# Mutating a nanobody against a GIY-YIG nuclease family protein

Target, a GIY-YIG nuclease family protein from Bacteroidota (possibly one domain of it): MKTKKELKDQYKQMEFPMGVFQVKCTVNEKVLVDNSVDIESKWNRHRMELKFGNHKNKDLQSDWNNYGEDKFVVETLSVLKKSEEENVNYNKELKALQNLIIEERKIENTY

Starting nanobody (VHH): QVQLQESGGGLVQPGGSLRLSCAASGTNIRLLRIGWYRQAPGKERELVASISLGGSTNYAESVEGRFTISRDNVKNTLYLQMNSLKPEDTAMYYCRDMFGGSWGQGTQVTVSS

Backbone model:
């Protein structure tokens, strides 16, 4: 098991995944598709909002309350690697990628 | 694993035209942000054209109006149409996934009388 310092150092040196992901309810296969420059951080934000009962998506909040946290998983749908170009608008590129992924995979059962 | 293969280079006279191809395998080309780069002898590589995930194109000032980037999703291939070629366009041309892609071998374009 890695120490807290070792995990922090690994975190600093890793290229953190950014991309398109979904929060999936395993009971009904409903998904919330989202994107982030830091998927892990964005999932942690969703999870905290759901735990405290103040998530903006009320259908997701309701299912979370009814089924419990252990019925939800996060799944990465597509990774976007960092570009060496300095003027990349990652939020714009991530939004475009999310739309392309939804179209390609025909994702319809959504929160 | 994503792979991109350049082709279509050659020798052409000034004022002529050439179309470069960038064939993709291992992924759908519409999911890539691809840039065309070139490296002239003794110079650094430079980005000359790109297409964003949303489909927006960008061109270096030196090629704008003469070069056109396009995508054929059926053939899974990106093209660089180069018109009104000048001797200063002579370079090795590369296509590359701008989000962490590797450099290929490139395709040589030589503009000379």
């Amino acid at each position: 098991m890695k120490t807290k310092k070792e995990l922090k150092d690994q975190y600093k040196q890793m290229e953190f995944p950014m991309g398109v992901f979904q929060v999936k309810c395993t009971v009904n296969e409903k998904v919330l598709v989202d994107n982030s420059v830091d998927i892990e951080s964005k999932w942690n934000r969703h999870r905290m909002e759901l735990k405290f009962g103040n998530h903006k998506n009320k259908d997701l909040q309701s299912d979370w309350n009814n089924y419990g946290e252990d019925k939800f998983v996060v799944e990465t749908l597509s990774v976007l690697k960092k570009s060496e170009e300095e003027n990349v608008n990652y939020n714009k590129e991530l939004k475009a990628l999310q739309n392309l992924i939804i179209e390609e995979r025909k994702i319809e059962n959504t929160y | 694993q994503v792979q991109l293969q350049e082709s279509g280079g050659g020798l052409v006279q000034p004022g002529g035209s050439l179309r470069l191809s960038c064939a993709a395998s291992g992924t759908n080309i519409r999911l890539l942000r691809i840039g065309w780069y070139r490296q002239a002898p003794g110079k650094e590589r430079e980005l000359v054209a790109s297409i964003s995930l949303g489909g927006s194109t960008n061109y270096a000032e030196s090629v704008e109006g003469r070069f056109t980037i396009s995508r054929d999703n059926v053939k899974n291939t990106l093209y660089l149409q180069m018109n009104s070629l000048k001797p200063e366009d002579t370079a090795m041309y590369y296509c590359r996934d701008m989000f962490g892609g590797s450099w290929g071998q490139g395709t040589q374009v030589t503009v000379s009388s």

The target's site combines a loop region (Leu80, Lys81, Ser83, Glu84, Glu85, Val88) with a helical stretch from Tyr90 to Glu104, where Ala96, Leu97 and Leu100 sit among charged residues. The structures here are all modeled, so every effect on binding is a prediction rather than a measurement. Numbering is sequential along each chain, not by an antibody scheme. Mutations are always in the binder, and each design builds on the best design so far.

## CDR1 and CDR3 contacts

Here is the prediction for Arg30→Ser with Phe99→Leu: binding is sharply down. In the starting binder, Arg30 in CDR1 forms a salt bridge with target Glu103, while Phe99 in CDR3 nestles among target Leu80, Lys81, Ser83, Val88, Tyr90 and Glu93. The variant has no reliable pose. Leucine may underfill the ring's space, but the paired mutations can't be separated.

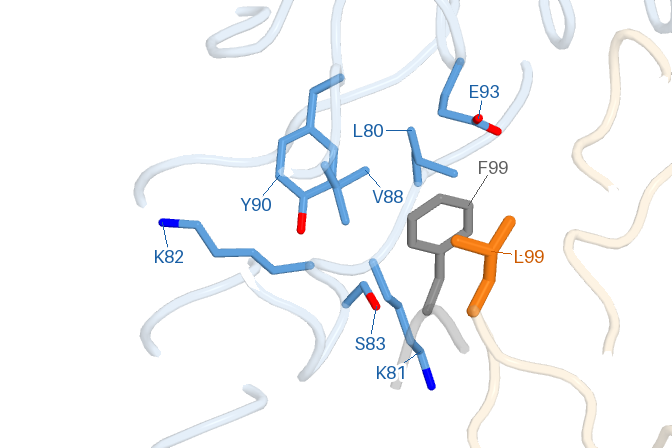
Phe99→Leu near target Leu80, Val88 and Tyr90, with the old side chain gray, the new one orange and target residues blue. Only one of the repeated predictions is pictured each time, with dashes for its possible hydrogen bonds; the text counts only contacts that most of the models share.

So, Leu31→Ile with Arg96→Tyr versus the best design so far: the variant is predicted to bind more weakly. Leu31 rests against target Leu100, and binder Arg96 pairs with target Glu84. Tyrosine gives up that charge and isoleucine reshapes the hydrophobic contact. Either could matter, and the variant's placement is uncertain.

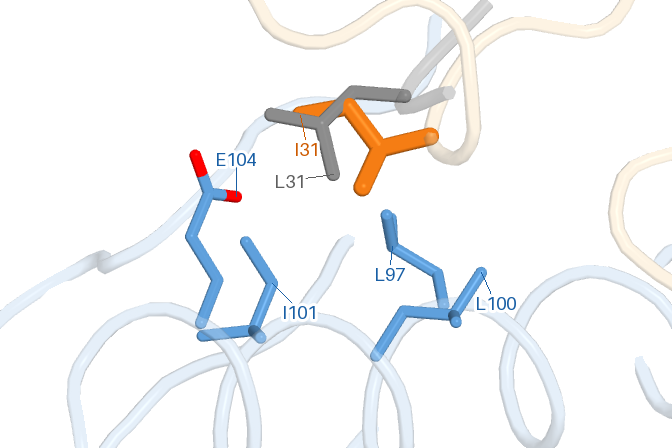
Leu31→Ile beside target Leu97, Leu100 and Ile101.

If Asn28→Asp and Leu31→Asp were made together, binding would probably be badly compromised. Binder Asn28 only grazes target Glu104. No dependable pose emerges, but two new carboxylates near an acidic helix, one replacing a leucine-to-leucine contact, plausibly bring both repulsion and a cost for shedding water.

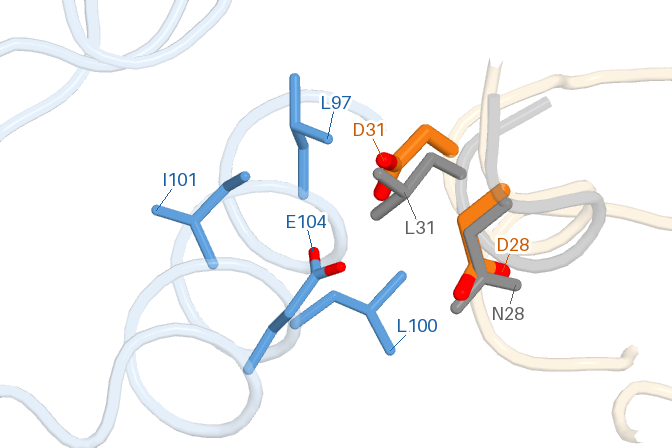
Asn28→Asp and Leu31→Asp laid onto the earlier pose, near target Leu100 and Glu104.

Leu31→Val alone is likely a setback. The model can't place this variant with confidence. Valine is still hydrophobic, but it is shorter and, like isoleucine, branches next to the backbone. I infer that reaching target Leu100 depends on leucine's shape as well as its greasiness.

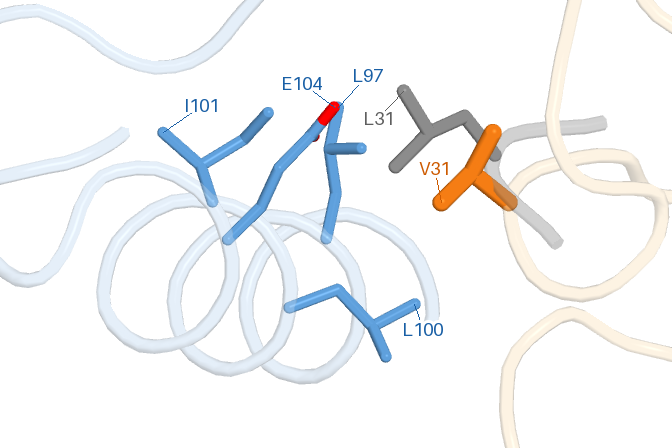
Leu31→Val facing target Leu97 and Leu100.

## Around target Glu93 and the loop

It would seem that Ser52→Tyr with Gly100→Met leaves predicted affinity far lower. Binder Ser52 in CDR2 brushes target Glu93, and Gly100 in CDR3 skims target Lys81 and Lys82. Both tiny residues become bulky, so crowding at either is a reasonable guess, though there is no trustworthy pose to check.

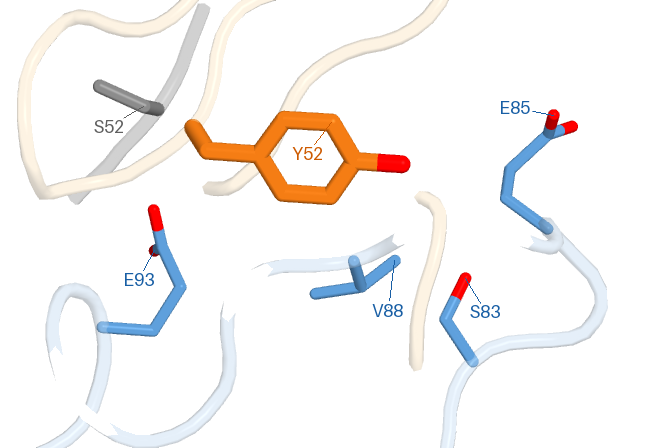
Ser52→Tyr near target Glu85, Val88 and Glu93.

On this prediction, Arg33→Lys would make binding stronger. Arg33 in CDR1 lies against target Glu93 and forms a salt bridge with it. Lysine bridges to both Glu85 and Glu93 on the target, and binder Leu53 picks up target Leu100. The compact, flexible amine may fit between the two acids better than arginine's flat head. Lys33 is carried forward.

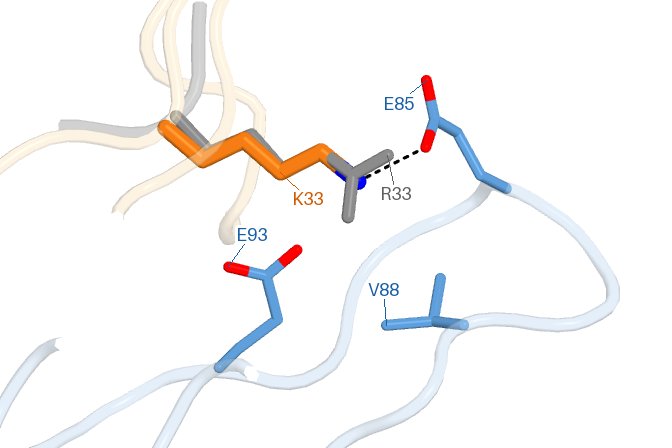
Arg33→Lys with target Glu85, Val88 and Glu93.

Here is the modeled call for Gly100→Ala: binding is far down. The new methyl presses on target Lys81, which glycine hardly reached, but binder Phe99 loses its own contact with Lys81 and Met98 comes off target Glu85. CDR3 may need glycine's small size or backbone freedom to seat its neighbors.

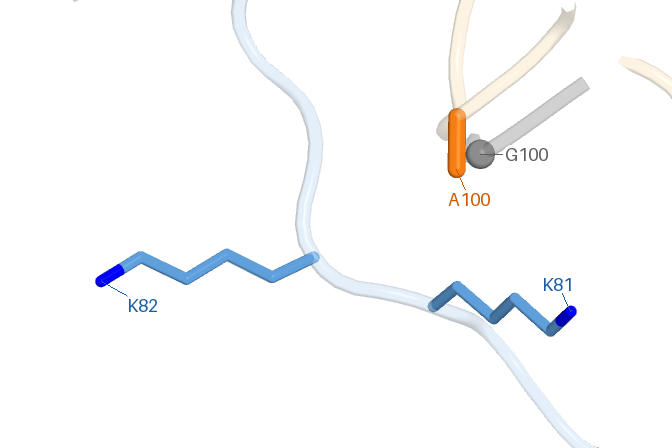
Gly100→Ala next to target Lys81 and Lys82.

## The helical face and its surroundings

So, Leu53→Pro with Phe99→Leu against the best design so far: the variant is expected to bind much more weakly. Leu53 in CDR2 touches target Glu93 and Leu100 and makes a backbone hydrogen bond to Glu93. Proline constrains that backbone just as CDR3 loses its aromatic ring. No convincing pose results, and the blame can't be divided.

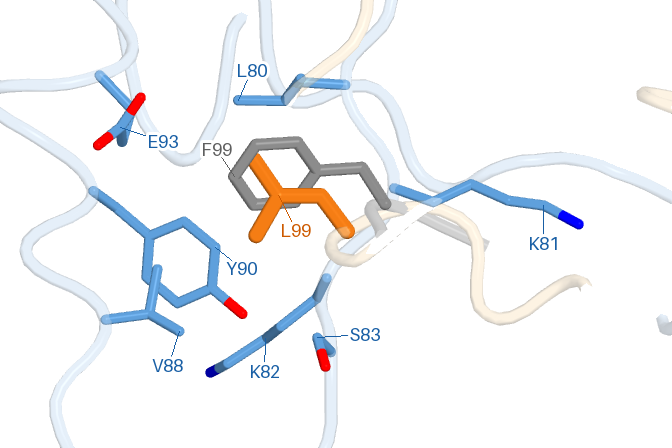
Phe99→Leu among target Leu80, Ser83, Val88 and Tyr90.

If Leu53→Phe were made, binding would probably be about unchanged. The ring spreads across target Leu80, Glu93, Ala96, Leu97 and Leu100, but the backbone hydrogen bond to Glu93 disappears. Broader packing may simply offset that loss, and leucine stays for now.

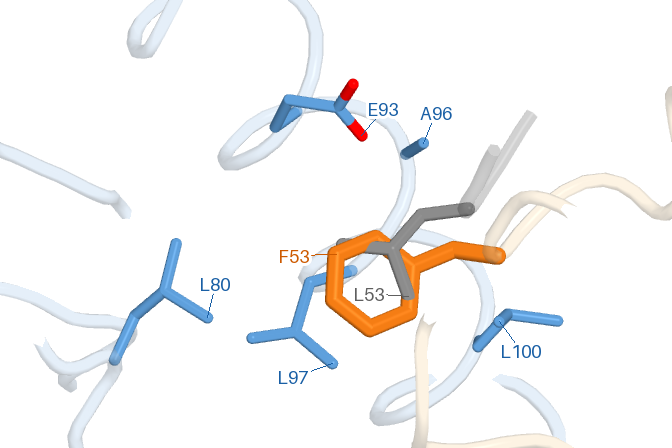
Leu53→Phe against target Leu80, Ala96, Leu97 and Leu100.

Leu53→Ile is likely an improvement. Isoleucine keeps the backbone hydrogen bond to target Glu93 while shifting its packing from Glu93 and Leu100 to Ala96 and Leu97. Binder Leu31 now reaches target Leu97 too. The branched side chain seems to suit this nonpolar patch without disturbing the backbone. Ile53 joins Lys33 in the best design so far.

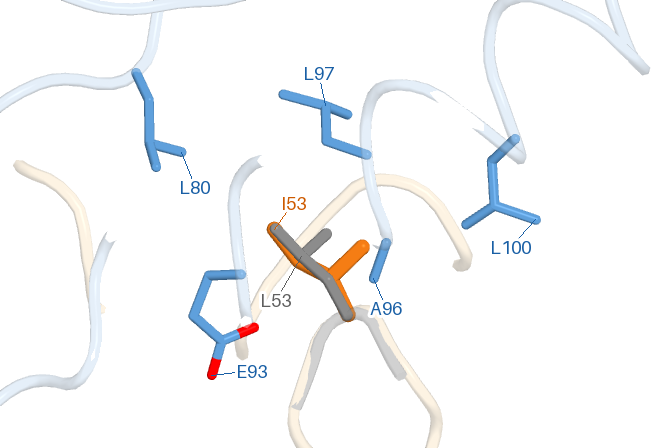
Leu53→Ile with target Glu93, Ala96 and Leu97.

It would seem that Met98→Tyr with Phe99→Tyr leaves modeled affinity much lower. Met98 in CDR3 lies on target Glu85 and makes a backbone hydrogen bond to target Ser83. One mutation puts a rigid ring there, and the other adds a hydroxyl to the closely surrounded Phe99. Either might fit poorly, but the pose is too uncertain to tell.

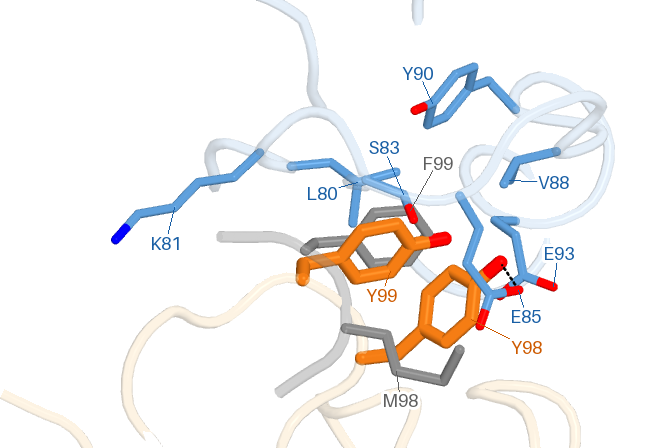
Met98→Tyr and Phe99→Tyr near target Ser83, Glu85, Val88 and Tyr90.

On this prediction, Gly54→Leu would make binding much weaker. Gly54 in CDR2 sits just at the edge of contact with target Glu93 and Ala96. The variant finds no settled pose, so I can only suggest that leucine is too bulky this close to the helix.

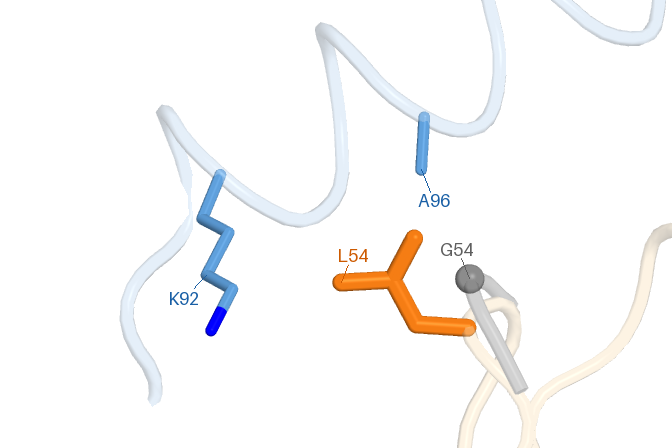
Gly54→Leu beside target Lys92 and Ala96.

Here is the computed call for Arg30→Val: binding is essentially flat. The salt bridge to target Glu103 goes, and valine only skims target Leu100. That bridge appears to add little, perhaps because water competes for it. This casts suspicion on Phe99→Leu in the first design, although serine was the replacement at position 30 there. Arg30 stays.

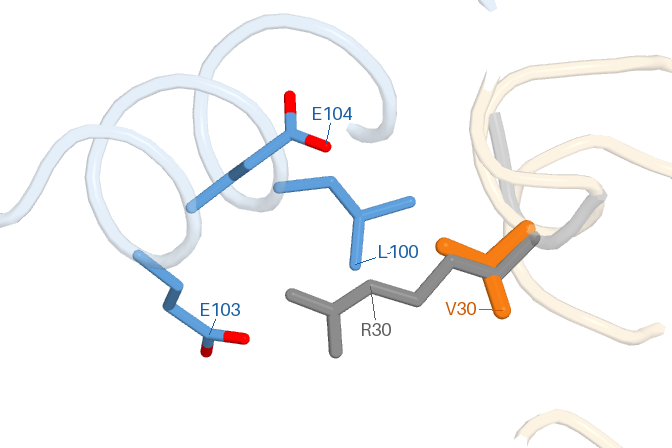
Arg30→Val near target Leu100, Glu103 and Glu104.

So, Asn28→Asp with Ile53→Lys versus the best design so far: the variant is predicted to bind far more weakly. By now binder Asn28 hydrogen-bonds to target Glu104, so aspartate would put like charges together. Lysine would bring a charge to the nonpolar target Ala96 and Leu97. Both are plausible liabilities, with no reliable pose to distinguish them.

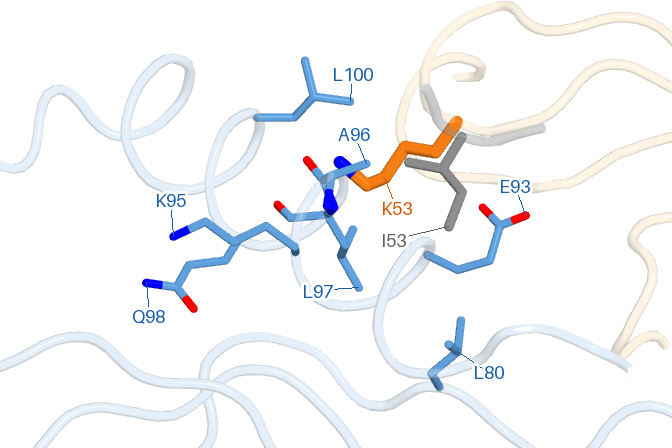
Ile53→Lys laid onto the earlier pose, near target Glu93, Ala96 and Leu97.

If Ser52→Leu were made, binding would probably be severely compromised. Serine's contact with target Glu93 is faint, yet the model can't confidently dock the leucine variant. As with tyrosine earlier, a large side chain may not fit beside that carboxylate. A light contact doesn't necessarily mean spare room.

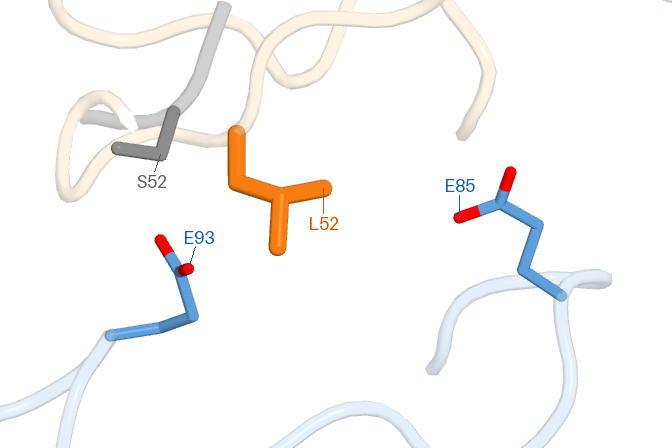
Ser52→Leu near target Glu85 and Glu93.

## The CDR2 and CDR3 loops

Gly54→Thr with Thr57→Ile is likely an improvement. Where glycine barely reached the helix, Thr54 sits against target Lys92 and Glu93 and adds a backbone hydrogen bond to Glu93. Binder position 57 makes no lasting target contact before or after.

Elsewhere, binder Ser52 gains a hydrogen bond to target Glu93, and Phe99 gains a backbone-to-backbone one with target Lys81. Lys33 now pairs with target Glu85 alone, while binder Tyr37 and Met98 lose their hydrogen bonds to target Glu85 and Ser83, respectively. Threonine, smaller and more polar than leucine, may fit where leucine doesn't, but neither mutation is tested alone. Both are carried forward.

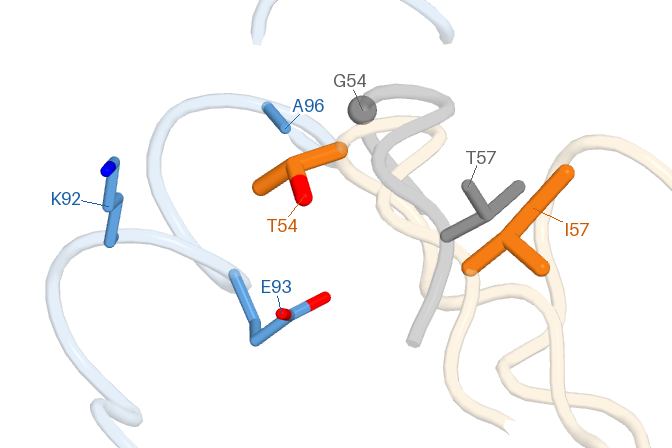
Gly54→Thr and Thr57→Ile, with target Lys92, Glu93 and Ala96.

It would seem that Met98→Gln leaves predicted affinity far lower. Methionine lies on target Glu85, whereas glutamine contacts target Leu80 and hydrogen-bonds to the backbone of target Lys81. Binder Phe99 loses its own bond to Lys81 and its packing against Ser83, and Leu31 leaves target Leu97. Binder Ser50 and Thr54 gain hydrogen bonds to target Glu85 and Glu93, but these apparently can't repay the rearrangement.

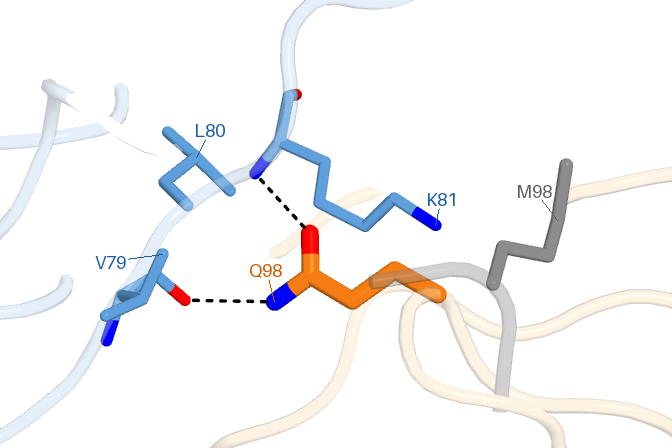
Met98→Gln near target Val79, Leu80 and Lys81, with the old binder laid onto the new pose.

On this prediction, Ile53→Pro would make binding much weaker. Proline only grazes target Glu93 and Leu100, giving up both the backbone hydrogen bond and the packing against Ala96 and Leu97. Phenylalanine also loses that bond but has a large surface to compensate, which proline lacks. Binder Met98 and Phe99 shed loop contacts too, and new contacts from Asn28, Ser50 and Thr54 seem not to make up for it.

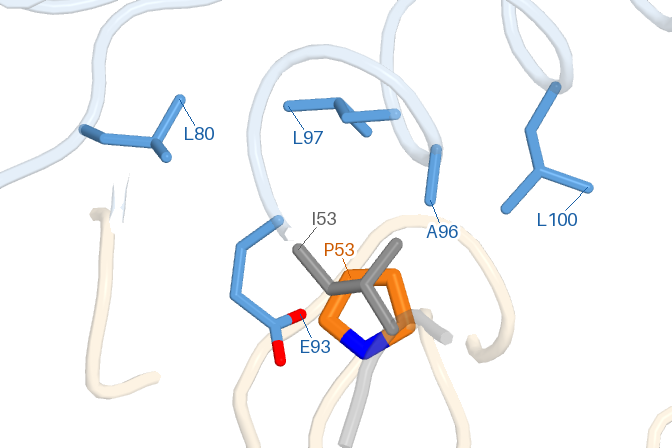
Ile53→Pro facing target Glu93, Ala96, Leu97 and Leu100.

## What this target wants from a binder

The best design overall carries Arg33→Lys, Leu53→Ile, Gly54→Thr and Thr57→Ile. It is predicted to bind far better than the starting nanobody, with a confidently modeled interface.

Final sequence: QVQLQESGGGLVQPGGSLRLSCAASGTNIRLLKIGWYRQAPGKERELVASISITGSINYAESVEGRFTISRDNVKNTLYLQMNSLKPEDTAMYYCRDMFGGSWGQGTQVTVSS

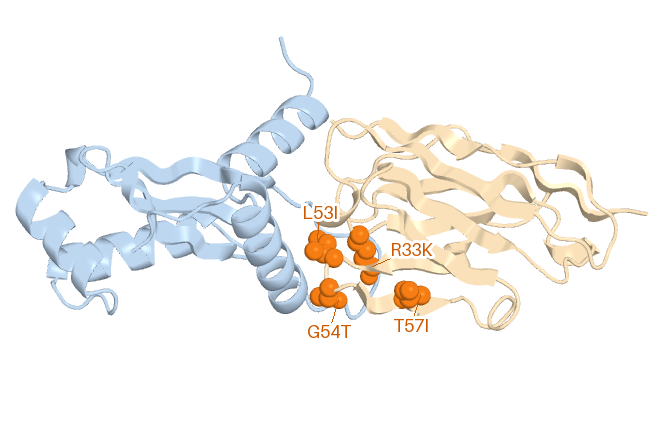
The final complex, with the target pale blue, the binder pale orange and the side chains that differ from the start as orange spheres.

On the helix, the predictions favor well-shaped hydrophobic side chains: binder Leu31 against target Leu97 and Leu100, and Ile53 against target Ala96 and Leu97. Around target Glu93 they favor hydrogen bonds from binder Ser52 and the backbone at positions 53 and 54, with Thr54 supported only alongside Ile57.

At the target's loop, they favor binder Lys33 over arginine for pairing with Glu85, and keeping Met98 and Gly100. Binder Phe99, with its broad packing, and Arg96, paired with target Glu84, look worth keeping, though neither is mutated alone. Arg30 appears replaceable, at least by valine.

The predictions argue against bulk at binder position 52, leucine at 54, proline at 53, valine at 31, glutamine at 98 and even a methyl at 100. Less certainly, they discourage acids near target Glu104 and charges on the helix's nonpolar patch.